# Meeting a methionine: designing a binder for a copper chaperone

A methionine stands at the centre of this site, with more methionines and a few histidines close by. What should a binder place against it, and what belongs around the edges? The target is the copper chaperone PCu(A)C from an unclassified Minwuia, a member of a family that carries copper in the bacterial periplasm. The binder is a 92-residue miniprotein.

Target sequence: MYRHMTRIIPMLAILLGLGLQNASAHEYQKGDLSILHPYAYATIGAARAGAVFVTLRNDGAKDDALLGVESGDAARAELHTHIHENGRMMMRPVEQIAIPAGGEAKLQPGGDHIMLMGLKAGLQADYSHDLVLIFRDAGRVPIEFVVETRD

Starting binder sequence: MFEMTAEIDRENLAVNIKVISDRPSDLDIAALFLLLKVFVLKEEFGLDLSLYLTEDKPKKRRFRVEGISKEDLDEIYQELKDFAEATVKQVN

A model of the two together, with the target as the first chain:
Amino acid sequence: MYRHMTRIIPMLAILLGLGLQNASAHEYQKGDLSILHPYAYATIGAARAGAVFVTLRNDGAKDDALLGVESGDAARAELHTHIHENGRMMMRPVEQIAIPAGGEAKLQPGGDHIMLMGLKAGLQADYSHDLVLIFRDAGRVPIEFVVETRD
Amino acid sequence: MFEMTAEIDRENLAVNIKVISDRPSDLDIAALFLLLKVFVLKEEFGLDLSLYLTEDKPKKRRFRVEGISKEDLDEIYQELKDFAEATVKQVN
């Protein structure tokens, strides 16, 4: 008499899968490229522009570059840099951000950043905020970024 | 305590902005928000607006917005004043 087999095996597979899913929040990997801590600050009032920051580490042997970004939540998404000359502060679009082999690119306040313009709604901690990063070699990588409040 | 205020300079077609906080990170974040606001105003008004950091102390920064047309001065001042008030409300 065989009461085989049928109902125990699926339960074990499900339990093993759950442990792996919890390890992936706020870090993303594509080949040798690591995408670390993508974040923005919450927008002020009715503001329709925001900046996204992230660290891009390249553990590979070949240079890569961030070529662009896409957002379903913004009318435009661009790569920008911060310029500070003789007290003058400016943001200027750039065509790409280099990610050297064995090195990193750090997008941070006062430096390079992702500019989101014409936001359909503000950046708020309660909502999912998606972005697609477009790399020269790693290709298209969908991510979420965290909206941080100061306190 | 975080404070941010805007003051119009009609003679020189400019707006001065003062930021005061006991937390150094507030001063850096306020600079980011102000730069984003000025970039948006530059595009919306079609003006070559410039933002200057004119004073940089441990608990206080001053900024100045220049390049404002006489025709748009009152509206841009009101936009910057409202932005400063909204920032104070959201931070505090």

The central methionine is the target's Met91. Binder helix 1 crosses it, binder strand 3 runs beside the target's Met89, and binder helix 2 reaches the target's Ile44 and Arg150. The structures and the binding outcomes here are all computed estimates, and none has been measured.

Each mutant is compared with the parent, the best design so far. The starting design is the first parent.

## Helix 1 over the methionines

Problem: Residue 35 of the binder lies in helix 1, facing the methionines. Give a verdict on L35N: tighter, looser, or same binding?

Solution: Same, by prediction, so the parent stays as it is. Leu35 packs on the target's His82, Met89, Met90 and Met91, while Asn35 keeps only Met91. A new salt bridge from binder Asp48 to the target's Arg88 possibly makes up for the lost packing.

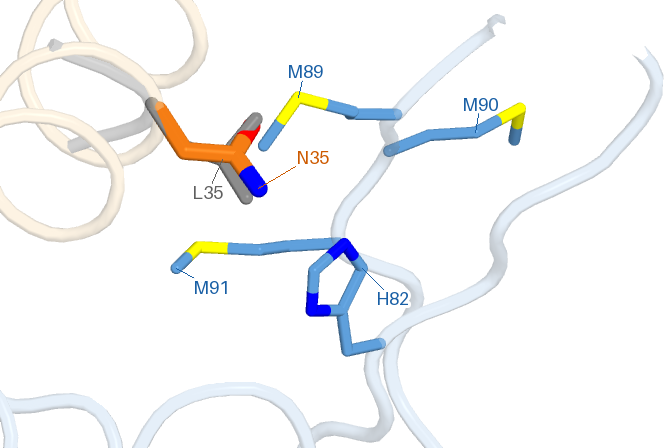
Close-up of L35N with the target's His82, Met89, Met90 and Met91; the old side chain is gray, the new one orange and the target's residues blue. Each close-up shows one of several predicted models, with close polar atoms joined by dashes; a bond that most other predictions lack is treated as absent in the text.

Problem: The next mutant combines L35N with F33H, also in helix 1, and S50A in strand 3. Please excuse the basic question, but what do these replacements do to affinity for the target?

Solution: They raise it, the model predicts, and all three carry forward into a new parent. Phe33 packs on the target's Tyr41 and Ile44; His33 keeps Ile44. Ser50 hydrogen-bonds to the target's Arg88, whereas Ala50 packs on it, and the backbone of binder Leu49 now bonds to Arg88 too. L35N alone is neutral, so the gain seems to need F33H, S50A or the combination. The contacts don't say which.

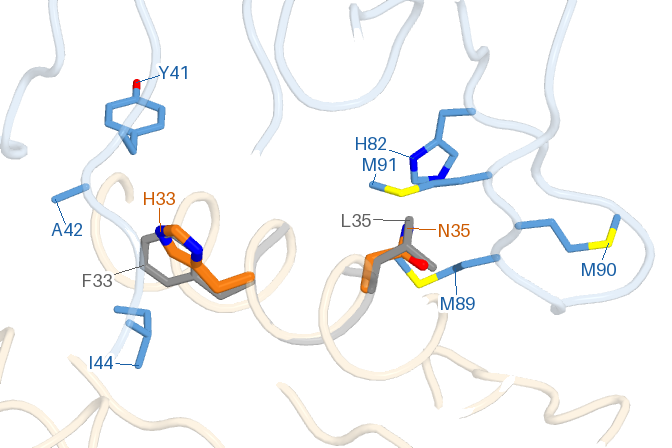
Close-up of L35N and F33H with the target's Tyr41, Ala42, Ile44, His82, Met89, Met90 and Met91.

Problem: Now N35L restores the original leucine, joined by F39Y further along helix 1 and T87A in helix 2. What does this trio do to the strength of the complex?

Solution: Nothing notable is predicted, and the parent is kept. Leu35 regains His82, Met89 and Met90 on the target. Tyr39 holds the same target residues as Phe39, namely His80, Met115 and Met117, probably because the aromatic ring is retained. Ala87 packs on the target's Ile44, which Thr87 only grazes.

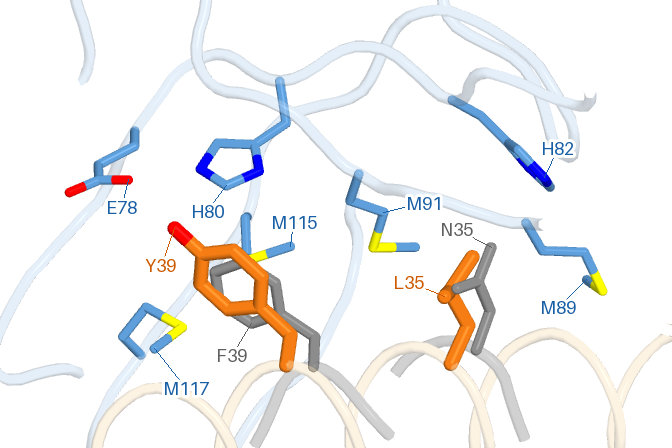
Close-up of F39Y and N35L with the target's Glu78, His80, His82, Met89, Met91, Met115 and Met117.

## Across helix 1 and strand 3

Problem: Three places change at once: L36R in helix 1, L49D in the loop before strand 3, and Q90V in helix 2. Does the binder bind the target better with them?

Solution: No, much worse, according to the prediction, and none is kept. In the parent, Leu36 packs on the target's Gly50, Ala51, Met91 and Met115, the backbone of Leu49 bonds to Arg88, and the Gln90 side chain bonds to the backbone of Thr43 and Gly45. The mutant has no reliably modelled placement on the target, so its new contacts can't be read. A charged arginine in place of Leu36 is a plausible culprit, but the three changes are not separated.

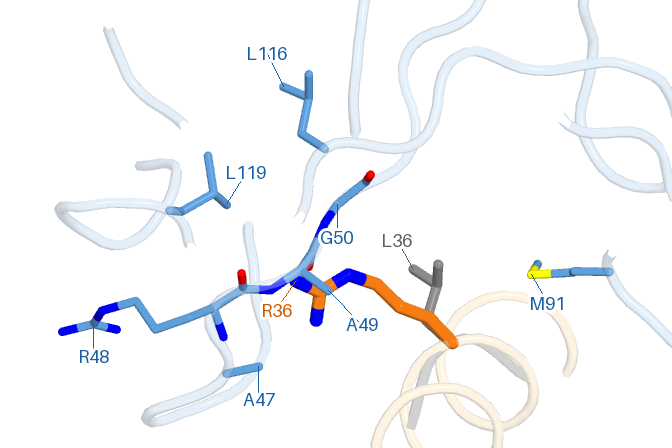
Close-up of L36R, laid onto the earlier design's pose, with the target's Ala47, Arg48, Ala49, Gly50, Met91, Leu116 and Leu119.

Problem: Consider L32K in helix 1 with L51M and L53E, both in strand 3. Are these replacements harmful or helpful?

Solution: Harmful, apparently, and the predicted loss is large; the parent stands. Leu32 packs on the target's Tyr41 and Phe53, but Lys32 leaves both for Pro109. Met51 keeps its backbone pairing with Met89 and its packing there, and Glu53 pairs through its backbone with Gly87. The likeliest weak point is the charged lysine replacing a greasy contact, though the trio is tested only together.

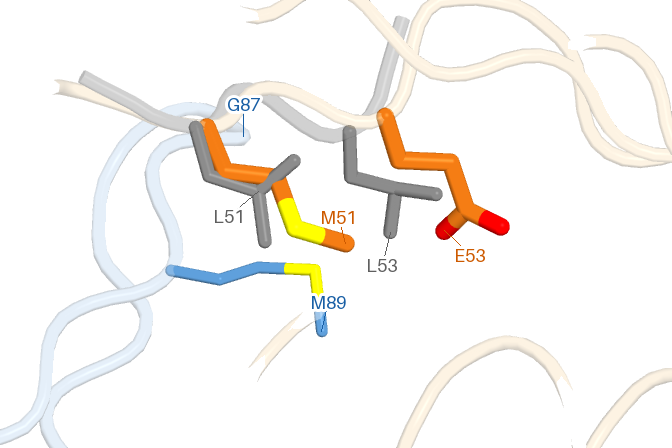
Close-up of L51M and L53E with the target's Gly87 and Met89.

Problem: Residue 40 is in helix 1, beside Phe39. Give a verdict on V40F: tighter, looser, or same binding?

Solution: Looser, by prediction, so valine stays. Val40 merely brushes the target's Ala49, and Phe40 has no lasting contact with the target at all. The larger ring perhaps finds no room here. A new salt bridge between binder Arg23 and the target's Asp151 does not rescue the mutant.

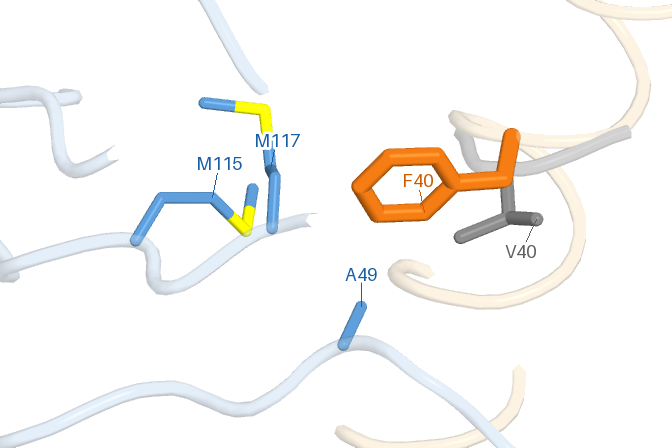
Close-up of V40F with the target's Ala49, Met115 and Met117.

Problem: Here the binder gains aromatic bulk at three positions: L32F and H33W in helix 1, and A50W in strand 3. Please excuse another basic question, but what does this do to affinity for the target?

Solution: It reduces it, the model predicts, and the parent is unchanged. Yet contacts are gained: Phe32 swaps the target's Tyr41 for Ala51 and Met91 while keeping Phe53, Trp33 adds Tyr41 to Ile44, and Trp50 adds Met90 to Arg88. Against that, binder Asp48 loses its salt bridge with Arg88, which may be part of the cost. The replacements can't be judged singly.

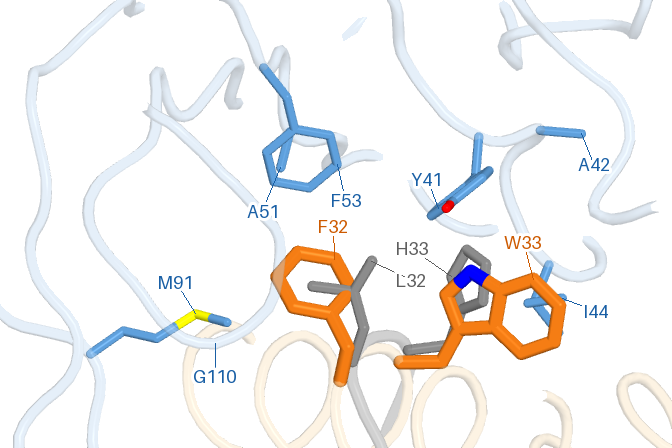
Close-up of L32F and H33W with the target's Tyr41, Ala42, Ile44, Ala51, Phe53, Met91 and Gly110.

## Phe39 and its surroundings

Problem: F39Y returns, this time by itself. What does it do to the strength of the complex?

Solution: Nothing notable, in the prediction, and Phe39 remains in the parent. Tyr39 still packs on the target's His80, Met115 and Met117, and adds Met91. The ring seems to be what matters, with the extra hydroxyl tolerated.

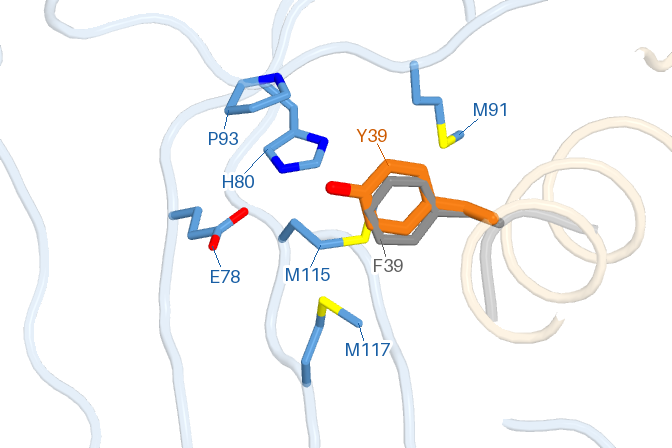
Close-up of F39Y with the target's Glu78, His80, Met91, Pro93, Met115 and Met117.

Problem: Next come H33F and F39A in helix 1, with Y52F in strand 3. Does the binder bind the target better with them?

Solution: No, far worse, the model suggests, and all three are dropped. Phe33 recovers the target's Tyr41 and keeps Ile44, and Phe52 holds Gly87 and Arg88 just as Tyr52 does. Ala39, however, loses every steady contact, probably because it is too small to replace the ring. That is the clearest loss, though not an isolated one.

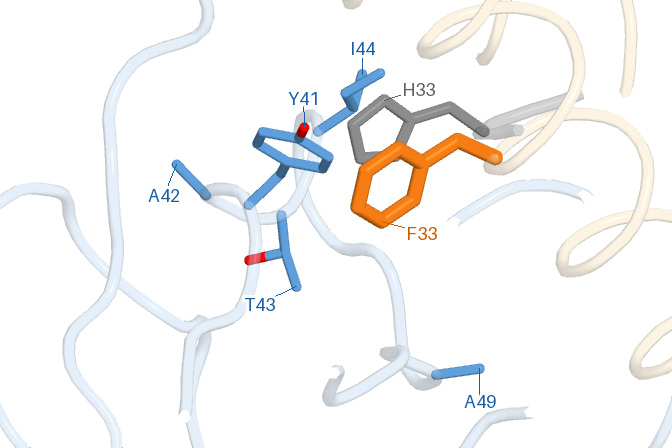
Close-up of H33F with the target's Tyr41, Ala42, Thr43, Ile44 and Ala49.

Problem: D26E and L32P fall in helix 1, and Q90F in helix 2. Are they harmful or helpful?

Solution: Harmful, apparently, by a wide predicted margin, so the parent is retained. Asp26 forms a salt bridge with the target's Arg150; Glu26 has the same charge but no steady contact. Pro32 loses the packing on Tyr41 and Phe53, and proline generally suits the middle of a helix poorly. Phe90 packs on Ala42 and Ile44 but gives up the side-chain bonds to the backbone of Thr43 and Gly45. The damage can't be divided among them.

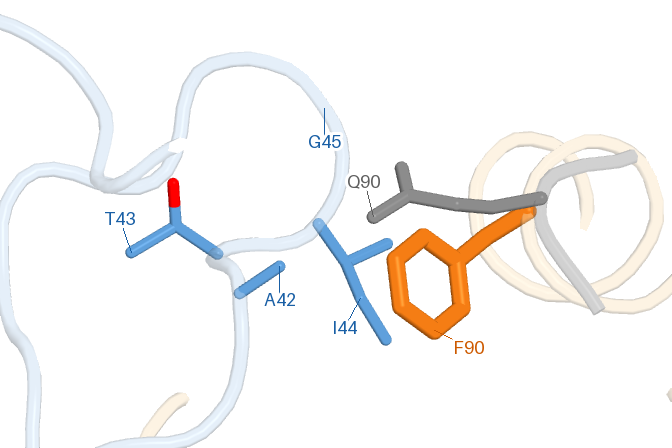
Close-up of Q90F with the target's Ala42, Thr43, Ile44 and Gly45.

Problem: N35L and F39E sit in helix 1, Y52F in strand 3. Give a verdict: tighter, looser, or same binding?

Solution: Looser, by prediction, and nothing is carried over. Leu35 regains the target's His82, Met89 and Met90, and Phe52 keeps Arg88 but not Gly87. Glu39 trades His80, Met115 and Met117 for Met91 alone. A negative charge probably fits badly where an aromatic ring packed, though the evidence is for the trio.

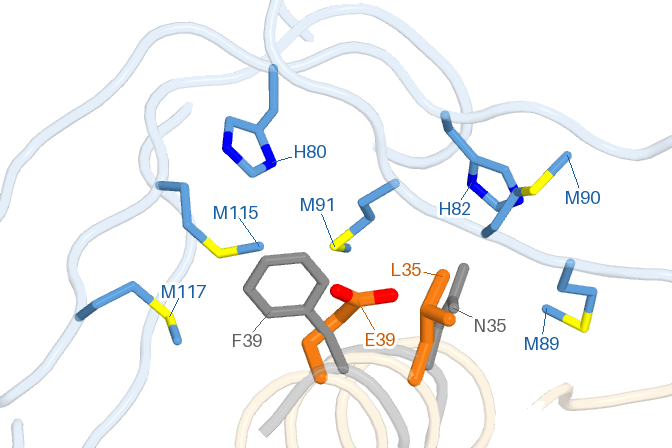
Close-up of N35L and F39E with the target's His80, His82, Met89, Met90, Met91, Met115 and Met117.

Problem: Try a positive charge instead: F39K, with Y52F in strand 3 and T87P in helix 2. What do these do to affinity for the target?

Solution: They reduce it sharply, in the model's estimate, and the parent holds. Lys39 retains only Met115 of the target residues Phe39 touches, presumably because a charged chain is a poor stand-in for a ring. Pro87 grazes Gly45 rather than Ile44, and nearby Gln90 loses its bond to the backbone of Thr43. Either change could contribute.

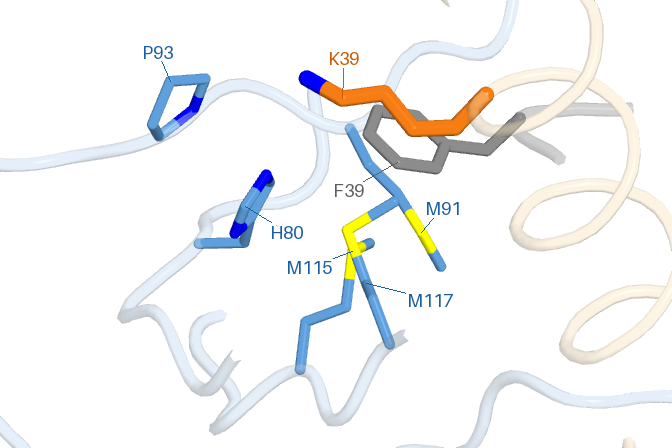
Close-up of F39K with the target's His80, Met91, Pro93, Met115 and Met117.

## Leu36 and the Arg88 edge

Problem: L36M exchanges one greasy side chain for another in helix 1. What does it do to the strength of the complex?

Solution: It weakens it, by prediction, and leucine stays. Met36 packs on the same target residues as Leu36: Gly50, Ala51, Met91 and Met115. The contacts therefore offer no explanation.

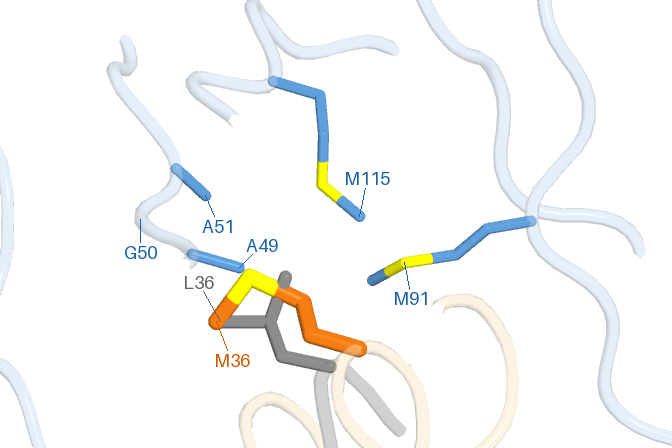
Close-up of L36M with the target's Ala49, Gly50, Ala51, Met91 and Met115.

Problem: This mutant carries E43W at the far end of helix 1, Y52Q in strand 3 and A86T in helix 2. Does the binder bind the target better?

Solution: No, far worse, the prediction says, and the parent is untouched. Glu43 forms a salt bridge with the target's Arg76, which uncharged Trp43 cannot form. Gln52 keeps Arg88 but loses Gly87, and Thr86 packs on Ile44. The bonds from binder Asp48 and Leu49 to Arg88 vanish as well, so several losses coincide.

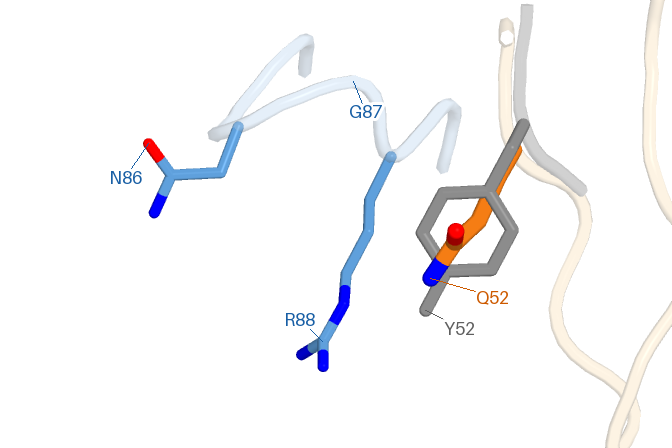
Close-up of Y52Q with the target's Asn86, Gly87 and Arg88.

Problem: Y52F now stands alone, in strand 3. Is it harmful or helpful?

Solution: Neither, apparently; the predicted binding is about the same, and Tyr52 remains. Phe52 still packs on the target's Arg88, though it loses Gly87, and the Leu49 backbone bond to Arg88 goes too. The tyrosine hydroxyl seems dispensable, as it makes no hydrogen bond to the target in the parent.

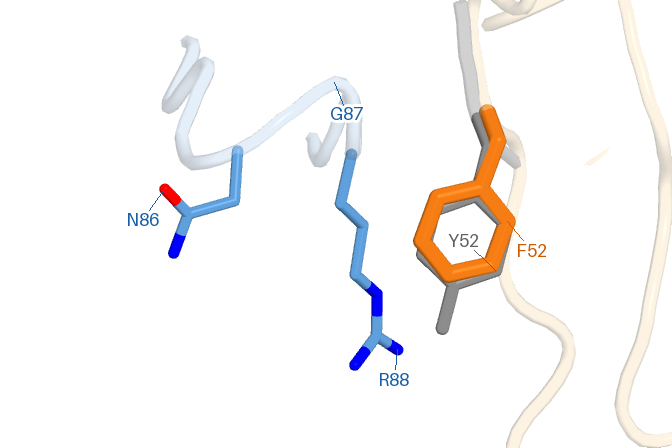
Close-up of Y52F with the target's Asn86, Gly87 and Arg88.

Problem: Y52F is joined by K42R at the end of helix 1 and L49F in the following loop. Tighter, looser, or same binding?

Solution: Same, in the model's view, so the parent is kept. Lys42 sits near the target's Arg88, like charge by like, while the Arg42 side chain bonds to the backbone of Met89. Phe49 only skims Arg88 and lacks the backbone bond of Leu49. The gain and the loss may offset each other.

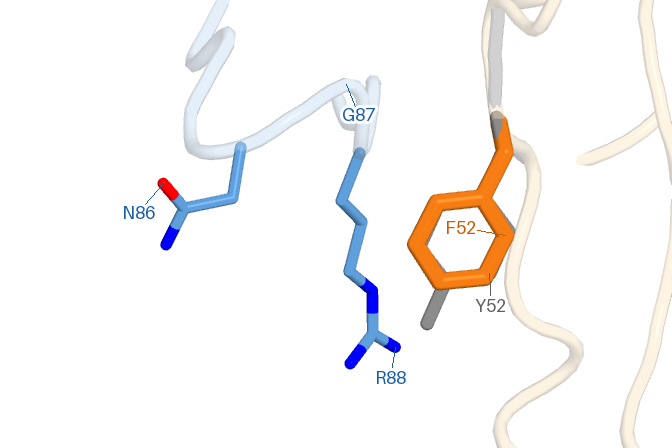
Close-up of Y52F, in the mutant with K42R and L49F, with the target's Asn86, Gly87 and Arg88.

## Helix 2 and the Arg150 edge

Problem: I29V in helix 1 and L51M in strand 3 are mild replacements; Q90L in helix 2 removes a polar group. What do they do to affinity for the target?

Solution: They reduce it, by prediction, and none is adopted. Val29 still packs on the target's Tyr41 and Arg150, and Met51 keeps all its contacts with Met89. Leu90 holds Ile44 but, having no polar group, cannot make glutamine's bonds to the backbone of Thr43 and Gly45. That is the visible loss, though the three changes come as a set.

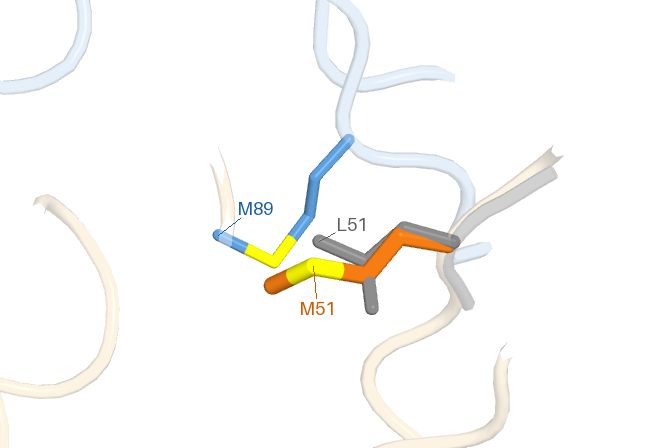
Close-up of L51M with the target's Met89.

Problem: Residue 91 lies near the end of helix 2. What does V91F do to the strength of the complex?

Solution: It strengthens it, the model predicts, and Phe91 joins the parent. Val91 barely reaches the target's Arg150; Phe91 packs on it, and its backbone also bonds to Arg150. The larger side chain probably offers the arginine more surface. Being a lone replacement, V91F earns this gain itself.

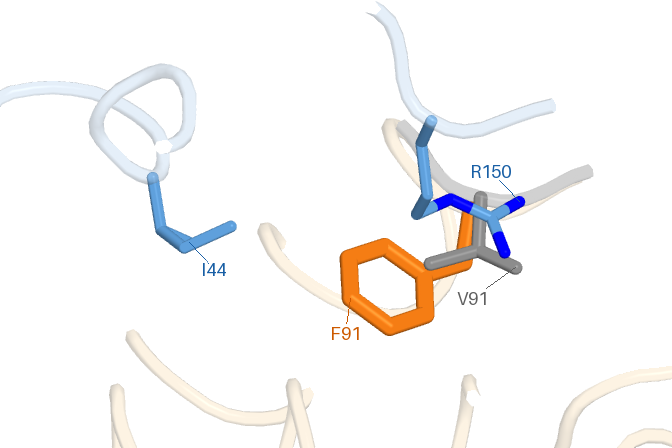
Close-up of V91F with the target's Ile44 and Arg150.

The best design overall is this last parent, which carries F33H, L35N, S50A and V91F. It is predicted to bind far better than the starting design.

Final binder sequence: MFEMTAEIDRENLAVNIKVISDRPSDLDIAALHLNLKVFVLKEEFGLDLALYLTEDKPKKRRFRVEGISKEDLDEIYQELKDFAEATVKQFN

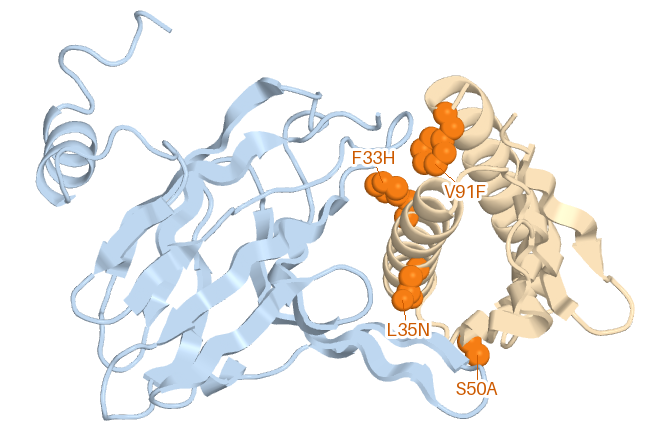
The whole final complex, with the target pale blue, the binder pale orange and the side chains that differ from the start shown as orange spheres.

## What this target wants from a binder

Around Met91, the predictions favor a greasy helix 1. Leucine is the best choice tried at 36, where even methionine alone costs binding. An aromatic ring suits 39: phenylalanine and tyrosine do equally well, while every mutant with alanine, glutamate or lysine there falls behind. Leucine also looks best at 32, though its replacements were tested only in groups. Position 35 is forgiving, and 40 is no place for phenylalanine.

At the edges, the predictions favor matching the target's arginines. Phenylalanine at 91 suits Arg150, and an aromatic at 52 serves Arg88 with or without a hydroxyl. Asp26 and Glu43 pair with Arg150 and Arg76, and the mutants that lose either pairing do much worse, though other changes accompany them. Near Ile44, glutamine at 90 can reach the target's backbone, and all three mutants that replace it lose ground, again in company. Histidine at 33 belongs to the best design, but its own share of the gain is unresolved.

What to avoid, on this evidence, is charge in the greasy centre, and bulk added without a partner to pack against. More contacts alone do not promise tighter predicted binding.